Engineer: The target is a C-type lysozyme inhibitor domain-containing protein from Rhodobacterales.

Target sequence: MQKTLTLTLTLATLISTATVAVADRAMVSDHGVVYSETAFDSGSRLVRANETITLTDRCTAKIDGKGNGSWRWNAGGTEVTVGTYAVRFDDVPLISMMACAS

Starting nanobody sequence, numbered sequentially along the chain: QVQLQESGGGLVQAGGSLRLSCAASERTFSISEMGWFRQGPGKEREFAAAIYVRSGITYYADSVKGRFTISRDNDKNTVYLQMNSLKPDDTAVYYCAAQLIYYDTVTGRLKPSLYWGQGTQVTVSS

A model of the two together, with the target as the first chain:
């Protein structure tokens, strides 16, 4: 069944609750693990079967089941850190804003 | 390659104001953001303010919000940082930065990259 999202988008109430997904694309870790990235207004979500990472426009990160931490990017890629756990990517997220650059 | 030139730094008394300028050497569609970072004595470089080139939306570090204003000249690749109510803790080298978006031919994706100016010293005396 298709969602009723398109029908409710003609109503003003959906605009106030909708999260805009910019694009799905792959982000590949430095160990070759592939995450699907979806952007929203204040962040990016990186998803694979066993892990969901949420990155925010305040340079904070959450890894489901591991807790909260931070993220930063530069020309060499992106690092997400939660406690002692880290994930590095050769690419940068869709929300790569200047404030989170290193 | 983009080159950035800062100007307007100097010595000012606490409570005073300065305006910094940063000119980019190229008109290019690839500049997505321009902004300012600063590095105080013995500190790591930190973000201060940025502006999205296309939308004009601005955002600030909490430490400068309400006191600093970033703006852009629509006819030039030039940004300004108006710094009001300056405090001794604002003493730093201020770096202009430009975020460029490049097509990465290896991955087939658009990638951001950050370019830096040489910095301008701001000193706020008590």
């Amino acid at each position: 069944m298709q969602k009723t999202l398109t029908l409710t988008l003609t109503l003003a109430t959906l605009i106030s609750t909708a999260t805009v997904a910019v694009a799905d694309r792959a982000m590949v870790s430095d160990h070759g693990v592939v995450y699907s990235e979806t952007a929203f207004d204040s962040g990016s979500r990186l998803v694979r079967a066993n892990e969901t990472i949420t990155l925010t426009d305040r340079c904070t990160a959450k890894i489901d089941g591991k807790g909260n931490g931070s993220w930063r990017w530069n020309a060499g890629g992106t690092e997400v850190t939660v406690g002692t756990y880290a994930v590095r990517f050769d690419d940068v997220p869709l929300i790569s804003m200047m404030a989170c650059a290193s | 390659q983009v080159q950035l030139q800062e100007s307007g730094g100097g010595l000012v008394q606490a409570g005073g104001s300065l305006r910094l300028s940063c000119a980019a050497s190229e008109r290019t569609f690839s500049i997505s953001e321009m902004g300012w970072f600063r590095q105080g004595p013995g500190k790591e470089r930190e973000f201060a303010a940025a502006i999205y080139v296309r939308s004009g939306i601005t955002y600030y570090a909490d430490s400068v919000k309400g006191r600093f204003t970033i703006s852009r000249d629509n006819d030039k690749n030039t940004v300004y940082l108006q710094m009001n109510s300056l405090k001794p803790d604002d003493t730093a080298v201020y770096y202009c930065a430009a975020q460029l978006i490049y097509y990465d031919t290896v991955t087939g994706r658009l990638k951001p990259s950050l370019y830096w100016g040489q910095g301008t010293q701001v000193t706020v005396s008590s």

Analyst: Every structure and outcome here is a computed prediction, and none is a laboratory measurement.

Engineer: The first design is G35Q/A50Q/Y59W. Binder G35 grazes target M98, A50 rests against it, and Y59 lies on target M97 and A99 while hydrogen bonding to the backbone of M98 and A99. What happens?

Analyst: Together they are predicted to weaken binding greatly, so the starting nanobody remains the parent. No reliable pose emerges. Three larger side chains may crowd target M98, but none can be blamed individually.

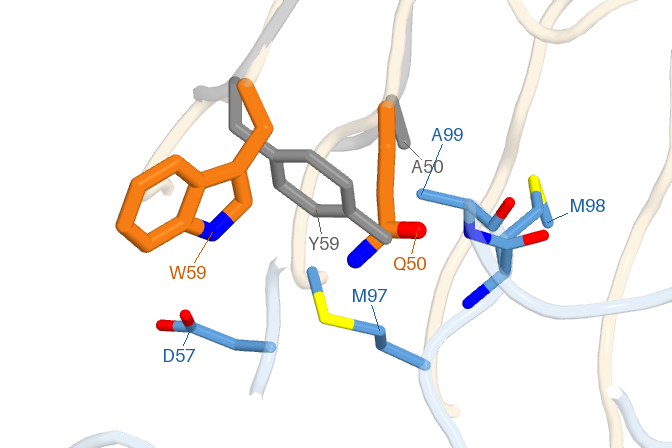
Y59W and A50Q are overlaid on the parent's pose, with old side chains gray, new ones orange, and target D57, M97, M98 and A99 blue. Throughout, dashed lines are the polar contacts of just the one model drawn; the description keeps to bonds found in a majority of the models.

Engineer: What about Q99F/Y103R/P112V in CDR3? Binder Q99 touches target W73 and hydrogen bonds to the S96 backbone, Y103 has no lasting contact, and P112 meets target W73 and V92.

Analyst: This design is predicted to strengthen binding and becomes the parent. The pose shifts, with binder F99 nestling among target W73, V92, S96 and M98. Binder V112 touches target V92, while R103 has no steady partner.

Elsewhere, binder S32 gains a hydrogen bond to target S96, and binder F37 reaches target W73 and A101. Binder Y59 loses its backbone hydrogen bonds, and binder R109 no longer sits near the like-charged target R25. Better hydrophobic packing may explain the gain, though this design isolates no single substitution.

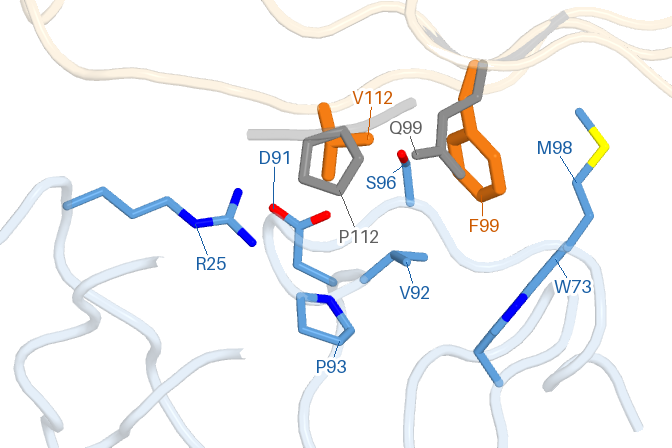
Q99F and P112V appear near target W73, V92, S96 and M98, with the old binder laid onto the new pose.

Engineer: Binder A98 in CDR3 only brushes the target's M98. How does A98M fare?

Analyst: It is predicted to diminish binding, so alanine stays. The new methionine makes the same glancing contact, which leaves the decline unexplained.

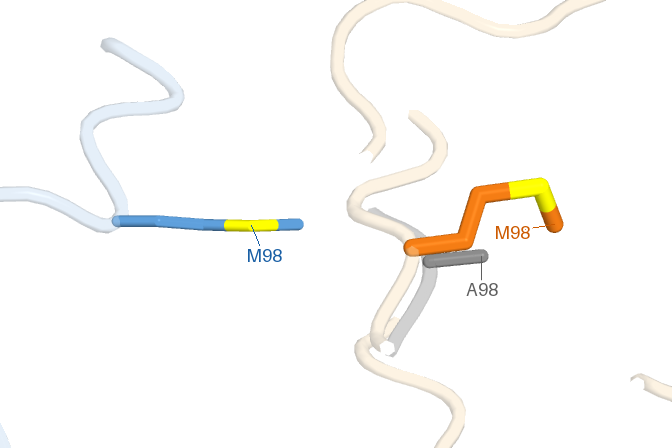
Binder substitution A98M is shown beside the target's M98.

Engineer: Binder V112 rests on target V92. What does V112F do?

Analyst: Phenylalanine is predicted to destabilize the complex severely, and the parent keeps valine. There is no dependable pose to inspect, but the space beside target V92 may be too tight for an aromatic ring.

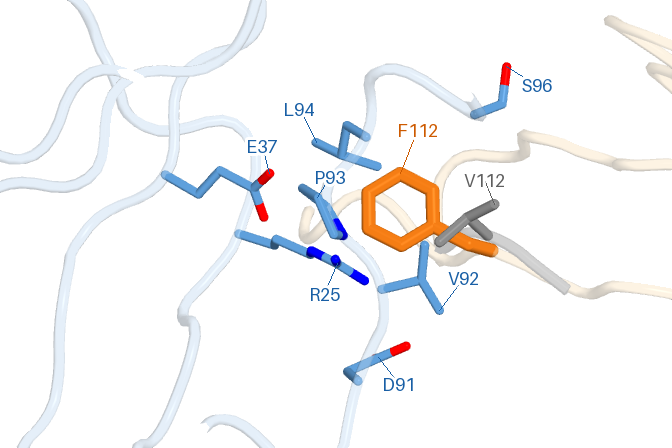
V112F is overlaid on the parent's pose near target R25, D91, V92 and L94.

Engineer: In the parent, CDR3 residue L114 leans on target W73. And with L114A?

Analyst: That substitution is predicted to weaken binding sharply and is dropped. The binder cannot be placed with confidence. Alanine is probably too short to cover the tryptophan ring as leucine does.

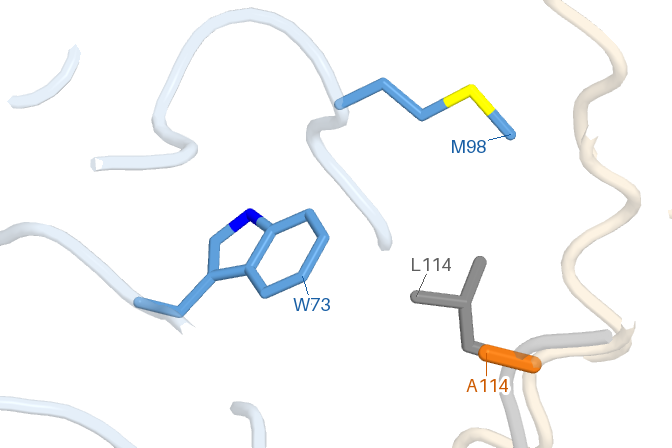
L114A is laid onto the parent's pose beside target W73 and M98.

Engineer: Binder E33 in CDR1 runs along target S96, M97 and M98 and hydrogen bonds to the M98 backbone. What comes of E33W?

Analyst: It is predicted to diminish binding greatly, so glutamate remains. The pose is unresolved. A carboxylate can accept a hydrogen bond from a backbone amide, and the bulky indole probably cannot fill that role.

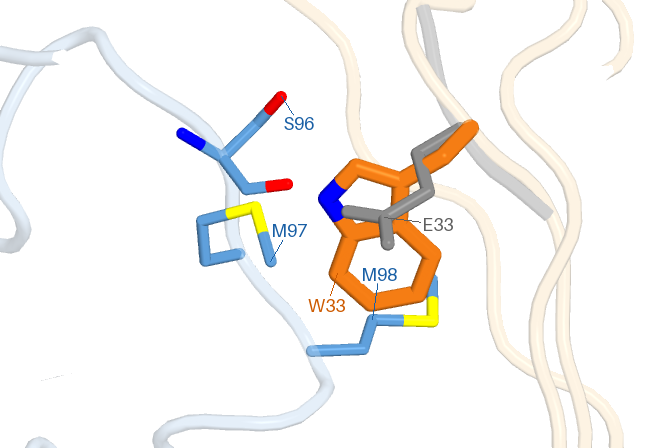
E33W is superimposed on the parent's pose with target S96, M97 and M98.

Engineer: And E33Y, replacing the same glutamate against target S96 through M98?

Analyst: Tyrosine is also predicted to destabilize the complex severely and is not kept. No trustworthy pose results. Its hydroxyl can form hydrogen bonds, but the rigid ring may hold it away from the spot glutamate reaches.

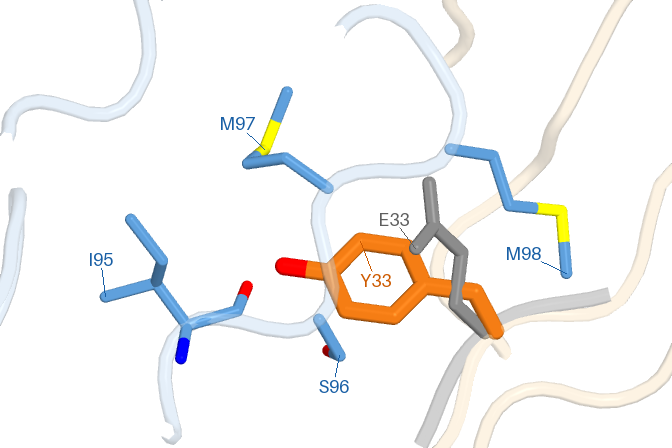
E33Y is overlaid on the parent's pose alongside target I95 through M98.

Engineer: Next door, binder S32 hydrogen bonds to target S96. What is the result of S32G?

Analyst: The parent keeps serine, because glycine is predicted to weaken binding greatly. G32 makes no persistent contact, and binder Y52 loses its hydrogen bond to the target S96 backbone. Those losses need not be the cause, since glycine may also make CDR1 too flexible.

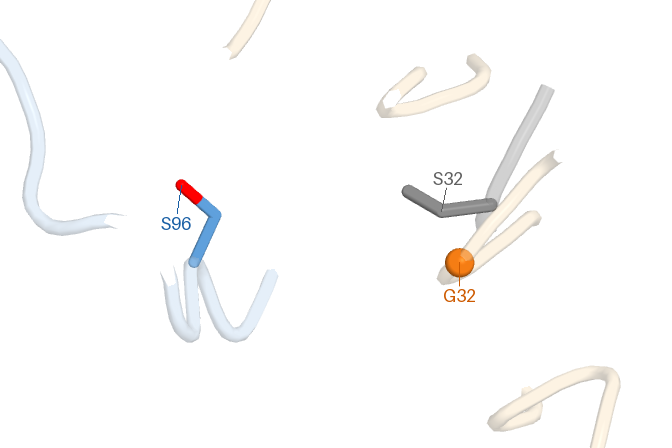
S32G is shown next to target S96.

Engineer: Returning to binder E33, with its hydrogen bond to the target M98 backbone, how does E33F do?

Analyst: It is predicted to diminish binding sharply and is set aside, again without a reliable pose. All three aromatic replacements fare poorly, suggesting that this site favors a slim, flexible hydrogen bond acceptor.

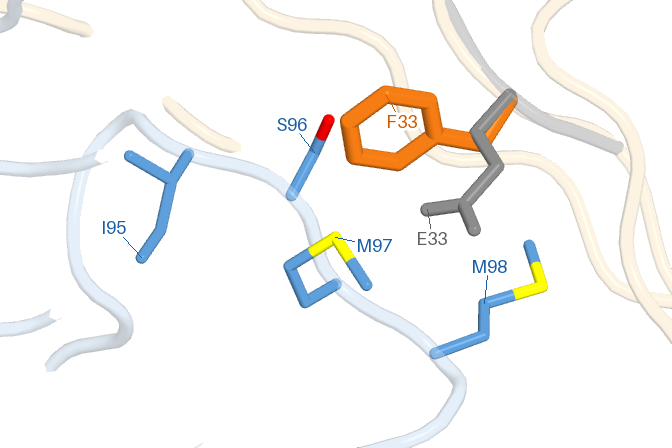
E33F is laid onto the parent's pose near target I95 through M98.

Engineer: Consider Y59E/L110I/K111R. Binder Y59 in CDR2 covers target M97 and A99. In CDR3, L110 contacts target D24 and L94, while K111 skims L94. What follows?

Analyst: The combination is predicted to destabilize the complex greatly, leaving the parent unchanged. Binder E59 scarcely reaches target A99, I110 retains only target D24, and R111 grazes target R25. Lost hydrophobic contact with target M97 and L94 is a plausible cause, but the three effects cannot be separated.

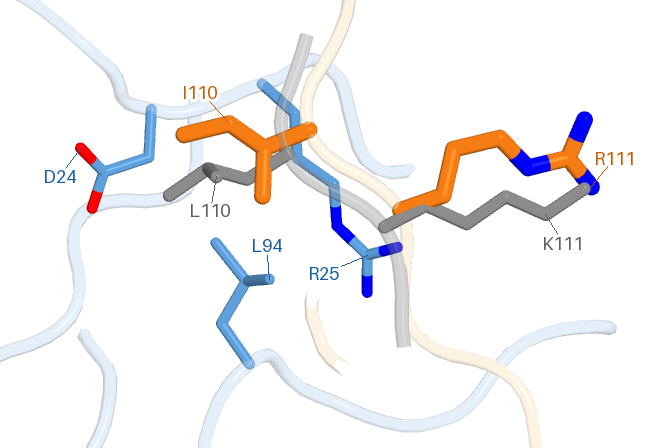
L110I and K111R appear with target D24, R25 and L94.

Engineer: What if only binder Y59, lying over target M97 and A99, changes, as in Y59L?

Analyst: Leucine is predicted to weaken binding, so tyrosine stays. L59 holds on to target A99 but loses M97. A broad ring probably spans both residues better than a shorter aliphatic chain.

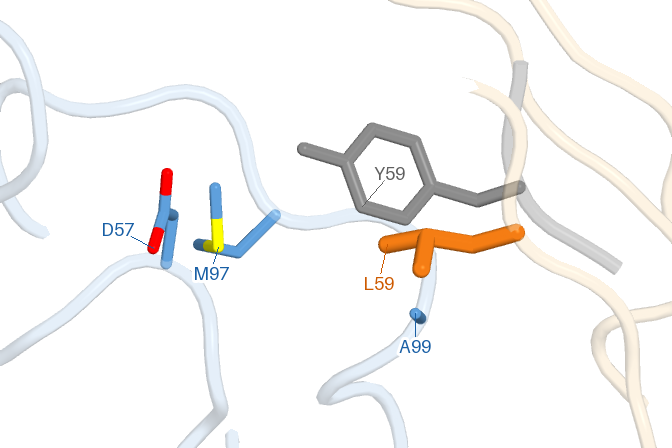
Y59L is shown with target D57, M97 and A99.

Engineer: V112P restores the original proline where the binder's valine touches target V92. How does it compare?

Analyst: The reversion is predicted to diminish binding and is not adopted. Proline contacts target R25, V92 and L94, and binder W116 reaches target W73, but binder F99 loses its packing against target W73, V92 and M98. Valine may help by letting F99 seat properly.

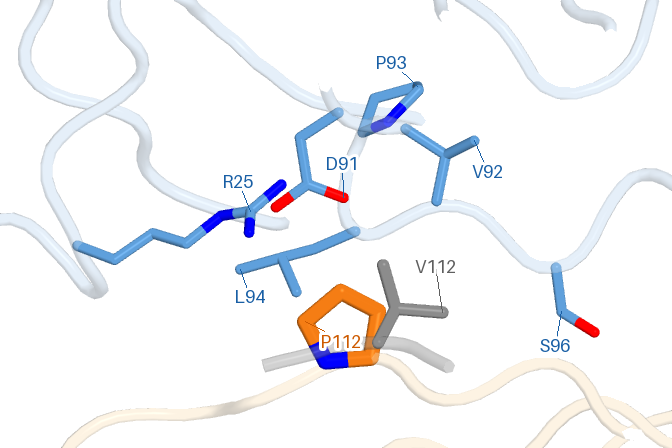
V112P appears among target R25, V92, L94 and their neighbors.

Engineer: And V112T, at that same contact with target V92?

Analyst: It is predicted to weaken binding greatly, so valine is retained. Threonine hydrogen bonds to target D91 and the V92 backbone and touches L94. However, binder F99 loses target W73 and M98, and binder S32 loses its bond to target S96. Although threonine resembles valine in shape, its hydroxyl may draw the loop into an arrangement that sacrifices hydrophobic packing.

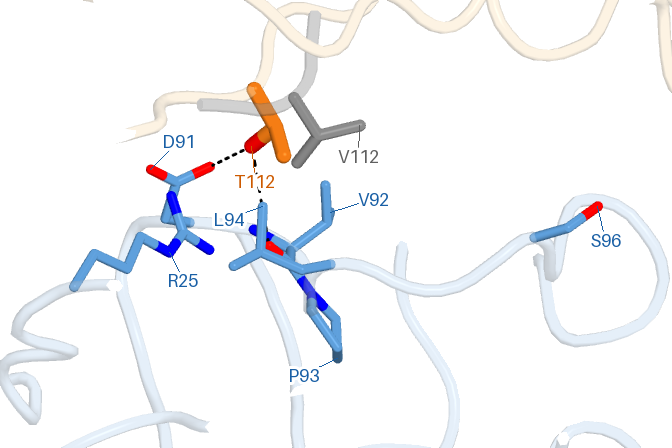
V112T is shown near target D91, V92 and L94.

Engineer: Binder F99 itself sits against target W73, V92, S96 and M98. What happens with F99V?

Analyst: This design is predicted to destabilize the complex severely and is discarded. It yields no convincing pose. Valine is hydrophobic too, but likely lacks the reach to bridge those residues.

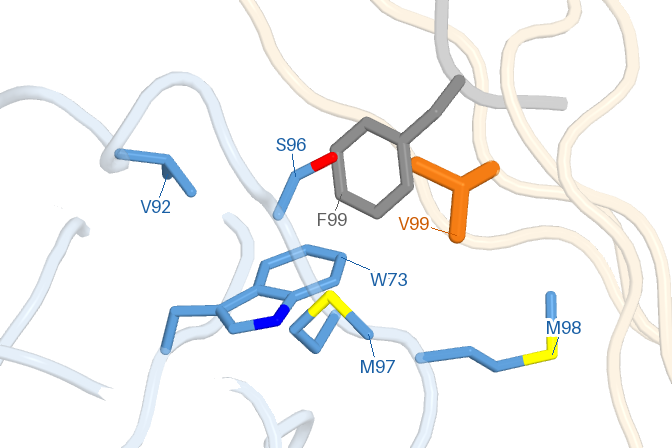
F99V appears with target W73, V92, S96, M97 and M98.

Engineer: How about V112W, replacing the binder valine that meets target V92?

Analyst: Tryptophan is predicted to diminish binding greatly, and the parent stands. As with phenylalanine here, the pose is uncertain, consistent with limited room for a large ring.

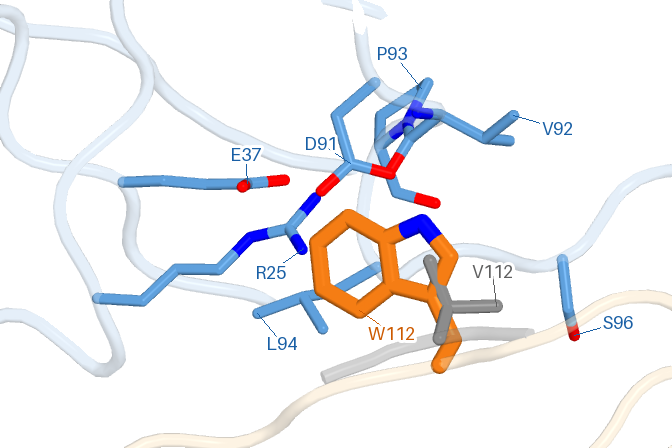
V112W is overlaid on the parent's pose near target R25, D91, V92 and L94.

Engineer: Binder A98 brushes target M98, L110 lies against target D24 and L94, and V112 touches target V92. What does A98S/L110R/V112E give?

Analyst: The trio is predicted to weaken binding sharply, and none of it carries forward. No pose is dependable. Placing charges against target V92 and L94 may be costly, although no one substitution can be singled out.

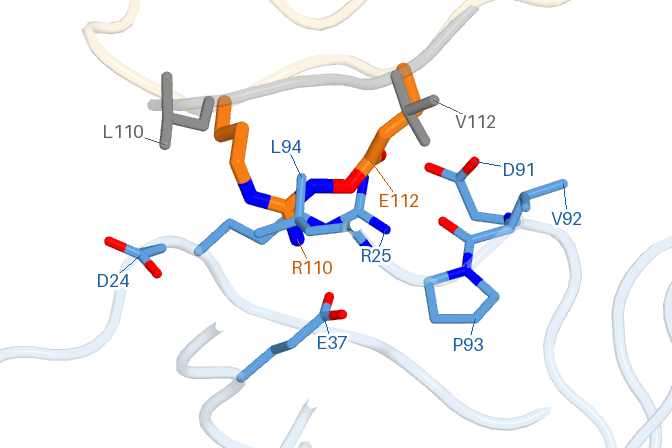
L110R and V112E are laid onto the parent's pose near target D24, R25, V92 and L94.

Engineer: Binder I101 in CDR3 makes only faint contact with target L94 and S96. What about I101V?

Analyst: It is predicted to boost binding greatly, and this design becomes the parent. Valine touches the same residues just as lightly, while binder S32 and Y52 lose their hydrogen bonds to target S96. The contacts do not explain the gain. They do suggest that those bonds are dispensable, so their loss alone probably does not account for S32G.

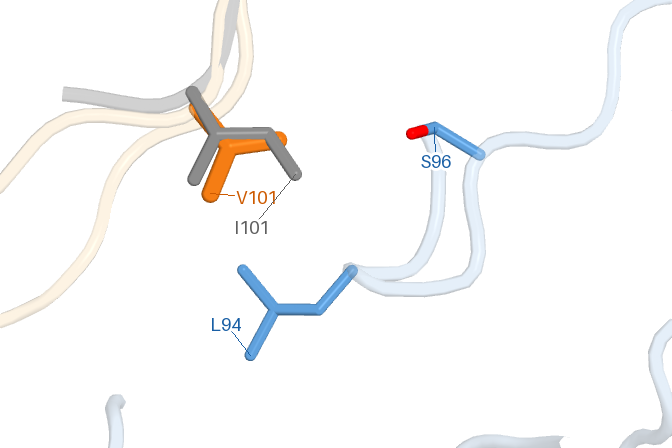
I101V is shown beside target L94 and S96.

Engineer: Binder Y52 in CDR2 rests on target M97. How does Y52K fare?

Analyst: Lysine is predicted to stabilize the complex and is carried forward. K52 keeps the contact with target M97 and adds hydrogen bonds to the backbone of target I95 and S96. Its hydrocarbon stem probably preserves the packing while its amino group reaches the carbonyl oxygens.

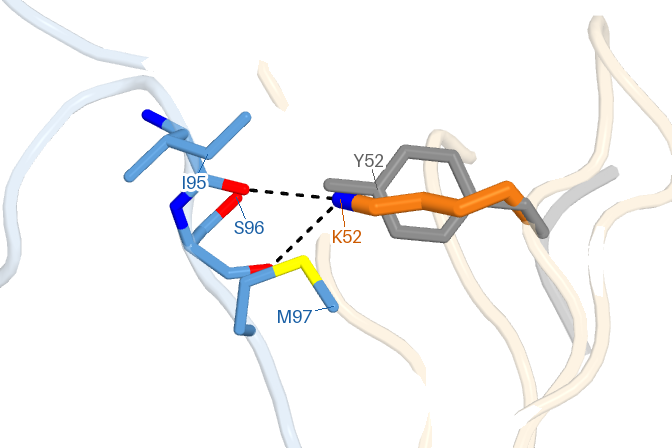
Y52K appears with target I95, S96 and M97.

Engineer: Which design is best overall?

Analyst: The one carrying Y52K/Q99F/I101V/Y103R/P112V. Together these substitutions are predicted to strengthen binding greatly over the starting nanobody, and the interface is modelled with confidence.

Final sequence: QVQLQESGGGLVQAGGSLRLSCAASERTFSISEMGWFRQGPGKEREFAAAIKVRSGITYYADSVKGRFTISRDNDKNTVYLQMNSLKPDDTAVYYCAAFLVYRDTVTGRLKVSLYWGQGTQVTVSS

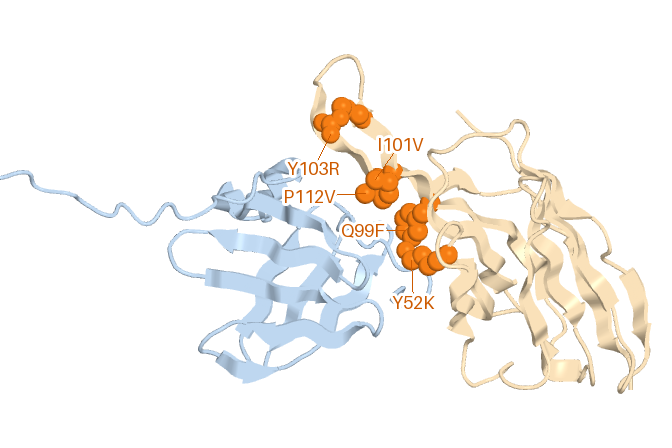
The whole final complex shows the target in pale blue and the binder in pale orange, with side chains that differ from the start as orange spheres.

Engineer: What does this target want from a binder?

Analyst: The predictions favor close hydrophobic packing around target W73 and the loop from V92 to A101, supported by hydrogen bonds to that loop's backbone. Target M98 is central, surrounded by binder E33, F37, F47, A50, A97 and F99.

In CDR3, they favor an aromatic ring at 99 to bridge target W73 and M98, a compact nonpolar valine at 112 against target V92 and L94, and leucine at 114 over target W73. Binder L110 contacts target D24 and L94, though it is never changed alone. Valine at 101 and alanine at 98 are preferred for reasons the contacts do not reveal, and R103 has no demonstrated role.

In the binder's other loops, the predictions favor serine at 32, glutamate at 33 and lysine at 52, the latter two bonding to the target backbone. Tyrosine at 59 covers target M97 and A99 and, in the best design, hydrogen bonds to target D57.

They disfavor aromatic rings at binder positions 33 and 112, threonine or proline at 112, glycine at 32, and smaller side chains at 59, 99 and 114. New contacts appear to be a poor trade when they pull binder F99 away from target W73 and M98.